# Mutating an antibody against a Streptomyces carrier domain

The surface this antibody covers is built from short helices and the loops beside them. It is rich in aspartate and glutamate, with aromatic rings and small alanines among the charges. It belongs to a carrier domain-containing protein from Streptomyces, and the binder is an antibody Fv with heavy and light chains.

Target sequence: MDTPQAAHDRDIAWRIGRQVRSLLAVPDALTDDELAWADLFDHGLTSKEALVLVAWLKDEFGVNVQPRVVWGDPYVAALTELVASGGNGR

Starting design: VH: EVQLVQSGAEVKKPGESLRISCKGSGYTFTSYWIEWVRQMPGKGLEWMGDIRLRVSKTNYSPSFQGHVTISADKSISTAYLQWSSLKASDTAMYYCARVKPPGLPKDLYWGQGTLVTVSS VL: DIVMTQTPLSLPVTPGEPASISCKSSQSLQDSGGGPDLLTWYLQKPGQSPQLLIYWVSKRASGVPDRFSGSGSGTDFTLKISRVEAEDVGVYYCQNRRLYTATFGQGTKLEIK

Folding the sequences together gives this model.
Amino acid sequence: MDTPQAAHDRDIAWRIGRQVRSLLAVPDALTDDELAWADLFDHGLTSKEALVLVAWLKDEFGVNVQPRVVWGDPYVAALTELVASGGNGR
Amino acid sequence: EVQLVQSGAEVKKPGESLRISCKGSGYTFTSYWIEWVRQMPGKGLEWMGDIRLRVSKTNYSPSFQGHVTISADKSISTAYLQWSSLKASDTAMYYCARVKPPGLPKDLYWGQGTLVTVSS
Amino acid sequence: DIVMTQTPLSLPVTPGEPASISCKSSQSLQDSGGGPDLLTWYLQKPGQSPQLLIYWVSKRASGVPDRFSGSGSGTDFTLKISRVEAEDVGVYYCQNRRLYTATFGQGTKLEIK
């Protein structure tokens, strides 16, 4: 079954996904797996929302993510990996 | 209609430089990544690297790091693969492909390939 | 680097018979958030560019007949063709897409006996 780390990482993904759903116009029919790899620019991500998201990641997880990183990898899956690694992502 | 059109076949000598191109049309070019794949004669597919067009950030396979350069000109929806000094071992078919995102490749689309021949 | 190992490398098949190709990865292909394994299959028909067959282990790409199926998890994956047709001739590749890498297996050449 899941290791403690895998359960922790799934919780991170779920929390980021909920924030993204509340911040952007994500269709209700989009599953969490589909959302994880959805290009957030297709769902209304702008510079403003990217800054909001970065600030939220700092407050929620203590991880400093530069807005340019969100811009280059606008995916819940990418943000989950960054948070799980403590901000030492690509 | 989505198209990825690659530049024509090249015949070069060792030591010469070369840049081949991959032009995207029928979609928002900068929303995608462009990947480059090598296929040596009679051999399998080898991932060379990619470029994230929205931020022009490149990522290379360790096997190709330092041997080729991946770049793009967004104003003409074109990605490039280039060598500063070709070797005979660079003789291969080179494909570009678009993907968005790499983890969910259902919208993957391949160019037609560019044959590069390097011989004395 | 994630190494992808395919077996067999050559697969002669009688038309109408099933075929099975194995792909093994050196590391798990599961996404960090607990999503699907990031394993993709391609077919390269003679003289053509590769074409996507299957993504996320078992999801058929648009236009791919249902005689193609994928299965597996973690590090062990299988592509099956329930009844091989002449048009299925070519080289099959598995590919890892975990961690934004895109390494291929060596390829399996499927031929009609």
């Amino acid at each position: 079954m899941d290791t403690p780390q895998a359960a922790h990482d799934r919780d991170i993904a779920w929390r980021i996904g909920r924030q993204v759903r509340s911040l952007l116009a994500v269709p209700d029919a989009l599953t969490d797996d589909e959302l994880a790899w959805a290009d957030l620019f297709d769902h209304g991500l702008t510079s403003k929302e990217a800054l909001v998201l970065v600030a939220w990641l700092k407050d929620e997880f203590g991880v400093n993510v530069q807005p340019r990183v969100v811009w280059g990898d606008p995916y819940v899956a990418a943000l989950t990996e960054l948070v799980a690694s403590g901000g030492n992502g690509r | 209609e989505v198209q990825l059109v690659q530049s024509g076949a090249e015949v070069k000598k060792p030591g010469e430089s070369l840049r081949i191109s991959c032009k995207g049309s029928g979609y928002t070019f900068t929303s995608y990544w462009i990947e480059w794949v090598r296929q040596m004669p009679g051999k399998g597919l080898e991932w060379m690297g990619d470029i994230r067009l929205r931020v022009s950030k490149t990522n290379y396979s360790p096997s190709f790091q330092g041997h080729v350069t991946i770049s793009a000109d967004k104003s003409i929806s074109t990605a490039y693969l280039q060598w500063s000094s070709l070797k005979a071992s660079d003789t291969a078919m080179y494909y570009c492909a678009r993907v968005k995102p790499p983890g969910l490749p259902k919208d993957l689309y391949w160019g037609q390939g560019t044959l590069v021949t390097v011989s004395s | 680097d994630i190494v992808m190992t395919q077996t067999p490398l050559s697969l002669p098949v009688t038309p109408g018979e099933p075929a099975s190709i194995s792909c093994k990865s050196s590391q798990s292909l599961q996404d960090s958030g607990g999503g699907p394994d990031l394993l993709t299959w391609y077919l390269q028909k003679p003289g053509q560019s590769p074409q996507l067959l299957i993504y996320w282990v078992s999801k058929r790409a648009s236009g791919v007949p249902d005689r193609f199926s994928g299965s597996g998890s973690g590090t062990d994956f299988t592509l099956k063709i329930s009844r091989v047709e002449a048009e299925d001739v070519g080289v099959y590749y598995c590919q890892n897409r975990r961690l934004y890498t895109a390494t291929f297996g060596q390829g399996t050449k499927l031929e009609i006996k």

Every structure and outcome here comes from computation, with no affinity measured. Residues are numbered sequentially along each chain, rather than by an antibody scheme. Each variant is made from the best design so far and compared with it, and its mutations carry forward only if it comes out ahead.

## Heavy R54->K + light Y100->V

Q: What happens with lysine at heavy 54 in CDR-H2 and valine at light 100 in CDR-L3?

A: Predicted binding is weaker. Heavy R54 starts with a salt bridge to target D39 and rests against target F41 and W71, while light Y100 leans on target R90. The variant cannot be placed reliably on the target. Lysine keeps the charge but lacks arginine's flat guanidinium group, and valine has no ring, so either could be responsible.

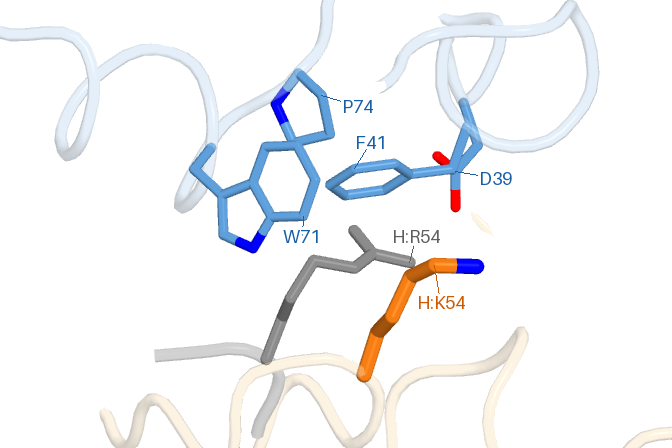
Heavy R54->K near target D39, F41 and W71, with the old side chain gray, the new one orange and target residues blue. Throughout, dashed lines are the polar contacts of just the one model drawn; the text follows the consensus of the predictions, so the two can differ.

## Light S32->V + light G35->W

Q: How does CDR-L1 take to a valine and a tryptophan?

A: The pair is predicted to boost binding, and both mutations carry forward. Light S32 gives up a hydrogen bond to target E81, and the valine sits against target D9, T80 and E81. Light G35 only grazes target D33, whereas tryptophan spreads across target A13, D33, A36, V76, A77 and T80. These mostly small helical side chains plausibly suit a broad ring, though neither mutation is tested alone.

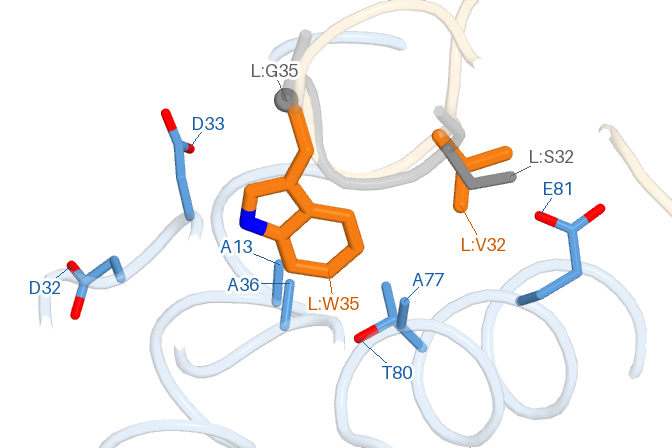
Light S32->V + light G35->W with target A13, D33, A36, A77, T80 and E81.

## Heavy G103->F

Q: What does phenylalanine do in place of this CDR-H3 glycine?

A: The variant is predicted to bind far worse. Heavy G103 just brushes target W37, and the new ring finds no lasting partner. Heavy L104 loses target W37 while heavy P102 picks it up, suggesting that the loop shifts to accommodate the side chain.

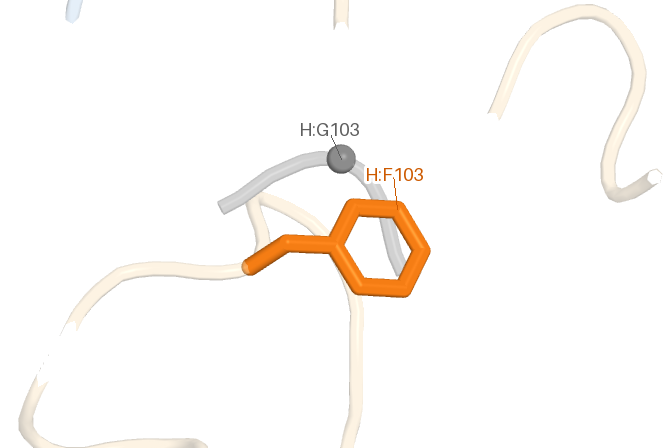
Heavy G103->F, with the old binder laid onto the new pose and no target residue near enough to draw.

## Heavy R54->L

Q: How does leucine compare with arginine in CDR-H2?

A: Predicted binding is much weaker. Leucine keeps heavy R54's contact with target F41 but cannot form its salt bridge to target D39. Heavy R52 takes up that bridge, yet heavy P101 loses target Y75 and heavy L104 loses target W37. This site seems to need arginine's charged tip as well as nonpolar contact.

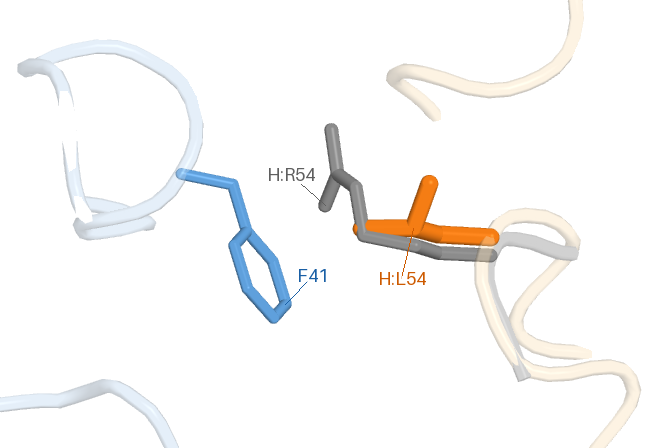
Heavy R54->L beside target F41, with the old binder laid onto the new pose.

## Light Y100->F

Q: What follows from removing this CDR-L3 tyrosine's hydroxyl?

A: Predicted binding is essentially unchanged, so the tyrosine stays. In the best design so far it makes only glancing contact with target D73. Phenylalanine lies against target R90, and heavy L104 loses target W37. The hydroxyl appears to contribute little in this setting.

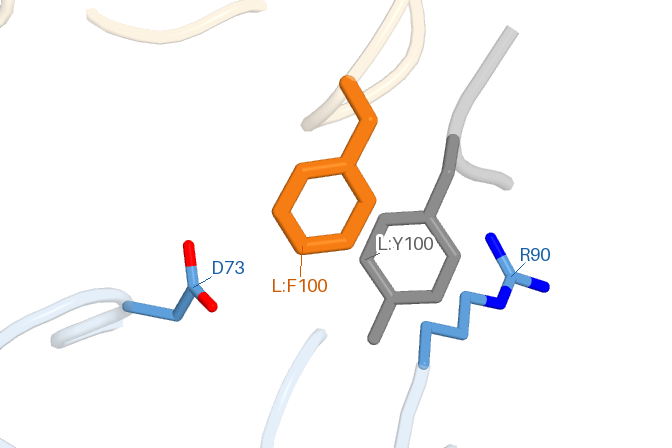
Light Y100->F with target D73 and R90.

## Light L38->F

Q: What if this CDR-L1 leucine becomes aromatic?

A: The mutation is predicted to diminish binding sharply. Both side chains touch target W37, but with phenylalanine, heavy L104 loses that tryptophan and light V32 leaves target T80 and E81. The larger, rigid ring may keep its own contact by displacing others.

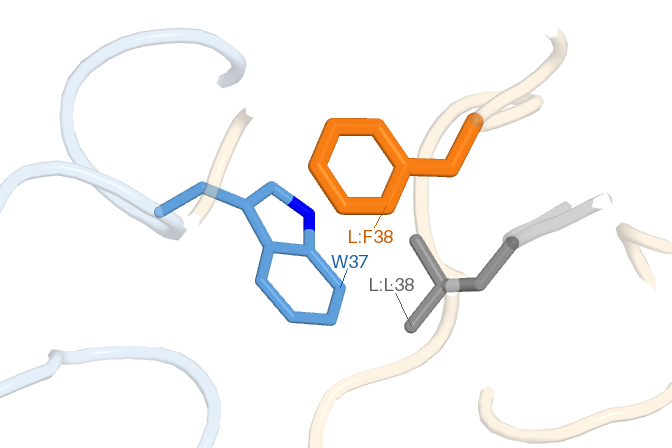
Light L38->F beside target W37.

## Heavy G103->E

Q: How does glutamate fare at heavy 103 in CDR-H3?

A: Predicted binding is far weaker. Where glycine skims target W37, glutamate presses against it and forms a salt bridge with target R90. These added contacts do not explain the result. The loop may need glycine's backbone freedom, and extra negative charge may also be unwelcome near such an acidic surface.

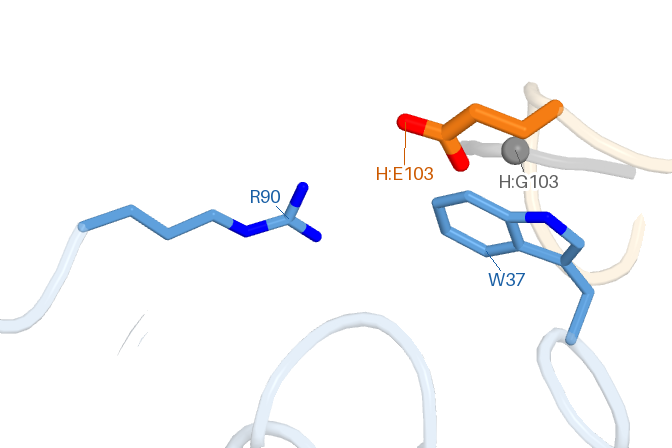
Heavy G103->E with target W37 and R90.

## Heavy P101->S

Q: What comes of exchanging this CDR-H3 proline for serine?

A: The variant is predicted to bind better and becomes the best design so far. Proline rests on target W37 and Y75, while serine makes a hydrogen bond to the backbone of target W37. Heavy L104 loses its contact with that residue. Proline cannot donate a hydrogen bond, so the new polar link, perhaps helped by a freer loop, may outweigh the lost packing.

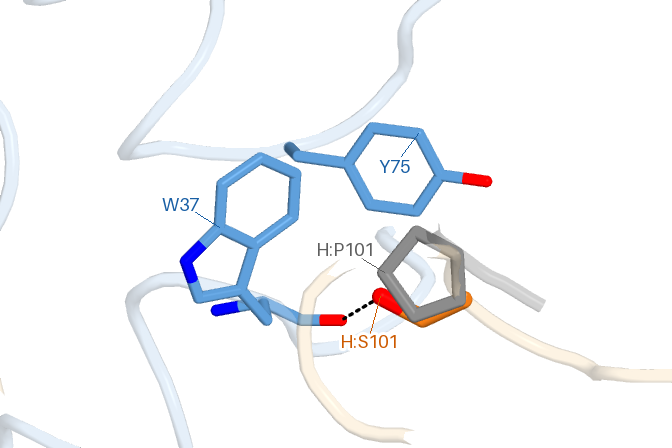
Heavy P101->S with target W37 and Y75.

## Heavy K100->T + heavy G103->A

Q: How does CDR-H3 respond to threonine and alanine at these positions?

A: Together they are predicted to diminish binding greatly. Beforehand, heavy K100 forms salt bridges with target D39 and D42, and heavy G103 lightly touches target W37. Afterward, no dependable binding arrangement emerges. Threonine removes a well-matched charge and alanine restricts the backbone, but their effects cannot be separated.

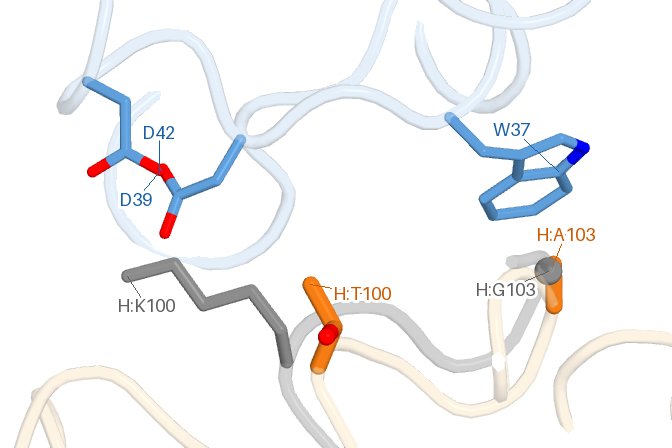
Heavy K100->T + heavy G103->A near target W37, D39 and D42, with the variant laid onto the earlier design's pose.

## Light T101->S

Q: What is the effect of trimming a methyl group from CDR-L3?

A: Predicted binding is stronger, and the serine carries forward. Neither residue holds a lasting contact with the target, so the effect looks indirect. Heavy W33 gains target Y75, and heavy L104 and light L99 gain target W37. Meanwhile, heavy P102 leaves target Y75, and light D31 no longer sits close to the like-charged target E81. The smaller side chain may let the loops settle more comfortably.

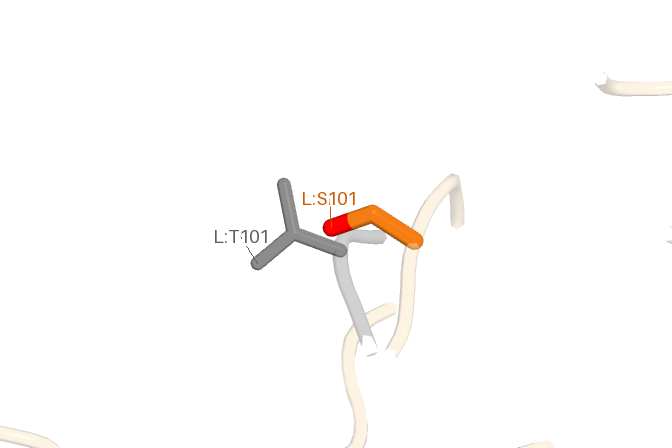
Light T101->S, with no target residue near enough to draw.

## Light G34->W

Q: What does another tryptophan do in CDR-L1, next to light W35?

A: This variant is predicted to bind worse. Glycine scarcely reaches target R10, while tryptophan covers target R10, A13 and A36. However, heavy R52 loses its salt bridge to target D73, heavy R54 loses its bridge to target D42, and heavy W33 leaves target Y75. The added bulk may tilt the antibody at the heavy chain's expense.

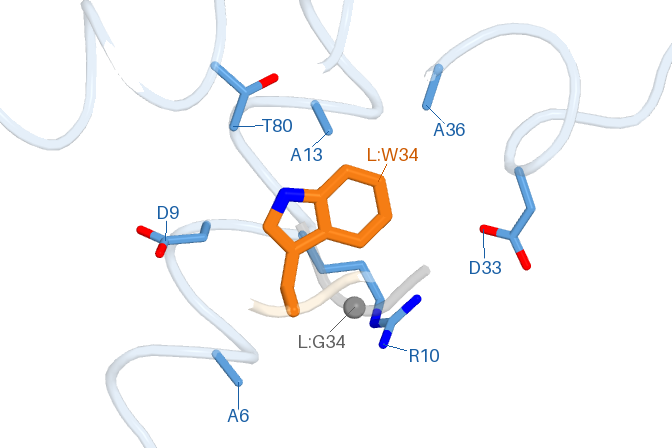
Light G34->W with target R10, A13 and A36.

## Light G33->S + light P36->F

Q: How do serine and phenylalanine play out on either side of light W35?

A: Predicted binding is weaker. Serine, like the glycine it replaces, only skims the area around target R10, A13 and T80. Phenylalanine keeps proline's contact with target D33 and adds target W37. Heavy K100 and heavy P102 gain contacts, but salt bridges from heavy R54 to target D42 and heavy K106 to target E34 disappear. Either mutation could be reshaping CDR-L1 and shifting the fit.

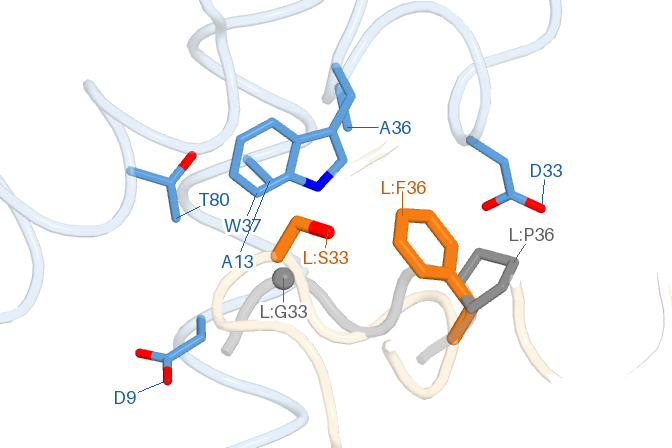
Light G33->S + light P36->F with target A13, D33, W37 and T80.

## Light L38->M

Q: How does methionine compare with leucine at this CDR-L1 position?

A: It is predicted to diminish binding. The contact with target W37 survives, and heavy L104 gains target E34. However, heavy R52 loses its salt bridge to target D73, heavy S101 leaves target Y75, and heavy P102 leaves target W37. Taken with the phenylalanine result, this suggests that leucine's compact, branched shape matters beyond being hydrophobic.

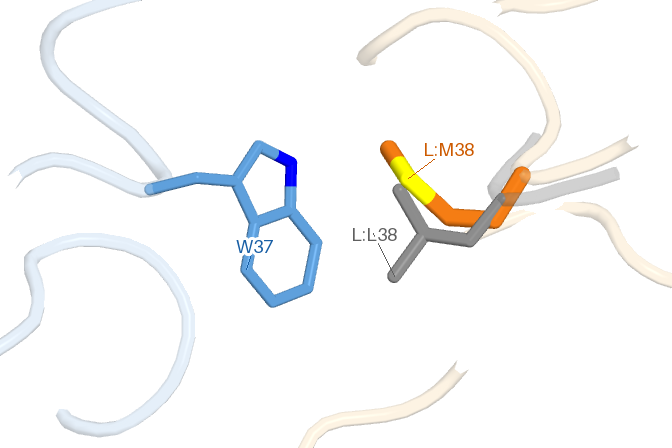
Light L38->M beside target W37.

## Heavy G103->K + light P36->G

Q: What happens with a lysine in CDR-H3 and a glycine in CDR-L1?

A: The variant is predicted to bind much worse. Lysine turns a faint touch on target W37 into packing and forms a salt bridge with target E81, while light 36 loses its hold on target D33. The bridges from heavy R52 to target D73 and heavy R54 to target D42 break. The result fits a need for glycine at heavy 103, though removing the proline may contribute too.

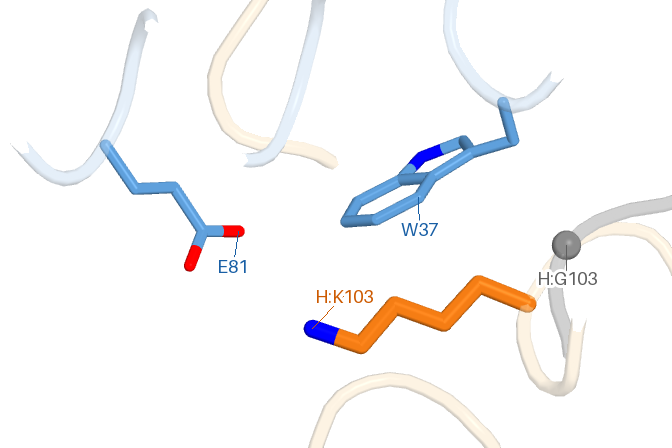
Heavy G103->K with target W37 and E81.

## Heavy S101->N

Q: What does asparagine do in place of this CDR-H3 serine?

A: Predicted binding is weaker. Asparagine keeps serine's hydrogen bond to the target W37 backbone and its contact with target Y75, and also packs against target W37. Elsewhere, heavy P102 loses target W37 and light L99 loses target D73. The hydrogen bond alone is apparently not enough, and the larger amide may crowd its neighbors.

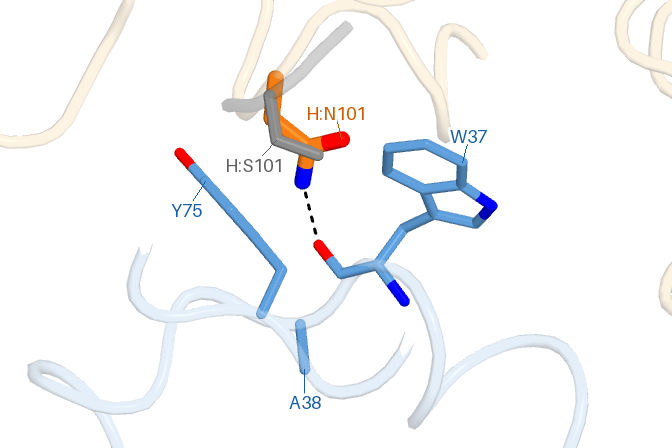
Heavy S101->N with target W37, A38 and Y75.

## The final design

The best design overall carries heavy P101->S + light S32->V + light G35->W + light T101->S. It is predicted to bind far better than the starting design, with a confidently modelled interface.

Final sequences: VH: EVQLVQSGAEVKKPGESLRISCKGSGYTFTSYWIEWVRQMPGKGLEWMGDIRLRVSKTNYSPSFQGHVTISADKSISTAYLQWSSLKASDTAMYYCARVKSPGLPKDLYWGQGTLVTVSS VL: DIVMTQTPLSLPVTPGEPASISCKSSQSLQDVGGWPDLLTWYLQKPGQSPQLLIYWVSKRASGVPDRFSGSGSGTDFTLKISRVEAEDVGVYYCQNRRLYSATFGQGTKLEIK

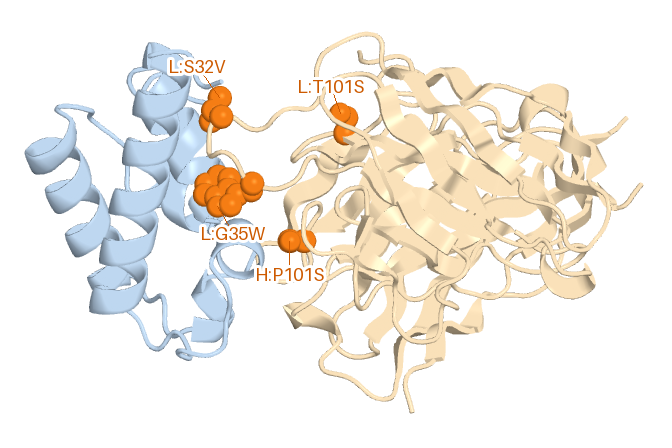
The whole final complex, with the target pale blue, the binder pale orange and side chains that differ from the start as orange spheres.

## What this target wants from a binder

The predictions favor positive side chains facing the target's acids: heavy R54 at target D39 and D42, heavy K100 at target D42, heavy R52 at target D73, and heavy K106 at target E34.

Around target W37, they favor a close fit from heavy P102, heavy L104, light L38 and light L99. A small hydrogen-bond donor at heavy 101 reaches the target backbone, while heavy W33 meets target Y75. On the neighboring helices, light W35 and light V32 are favored as a pair, with the broad ring covering target A13, A36, V76, A77 and T80. Light 101 prefers serine to threonine, and light 100 accepts tyrosine or phenylalanine.

The predictions argue against replacing heavy G103, heavy R54 or light L38, and against adding bulk at light 34 or enlarging heavy S101. On this surface, a new local contact is a poor guide by itself, so check that the salt bridges and the packing around target W37 and Y75 survive it.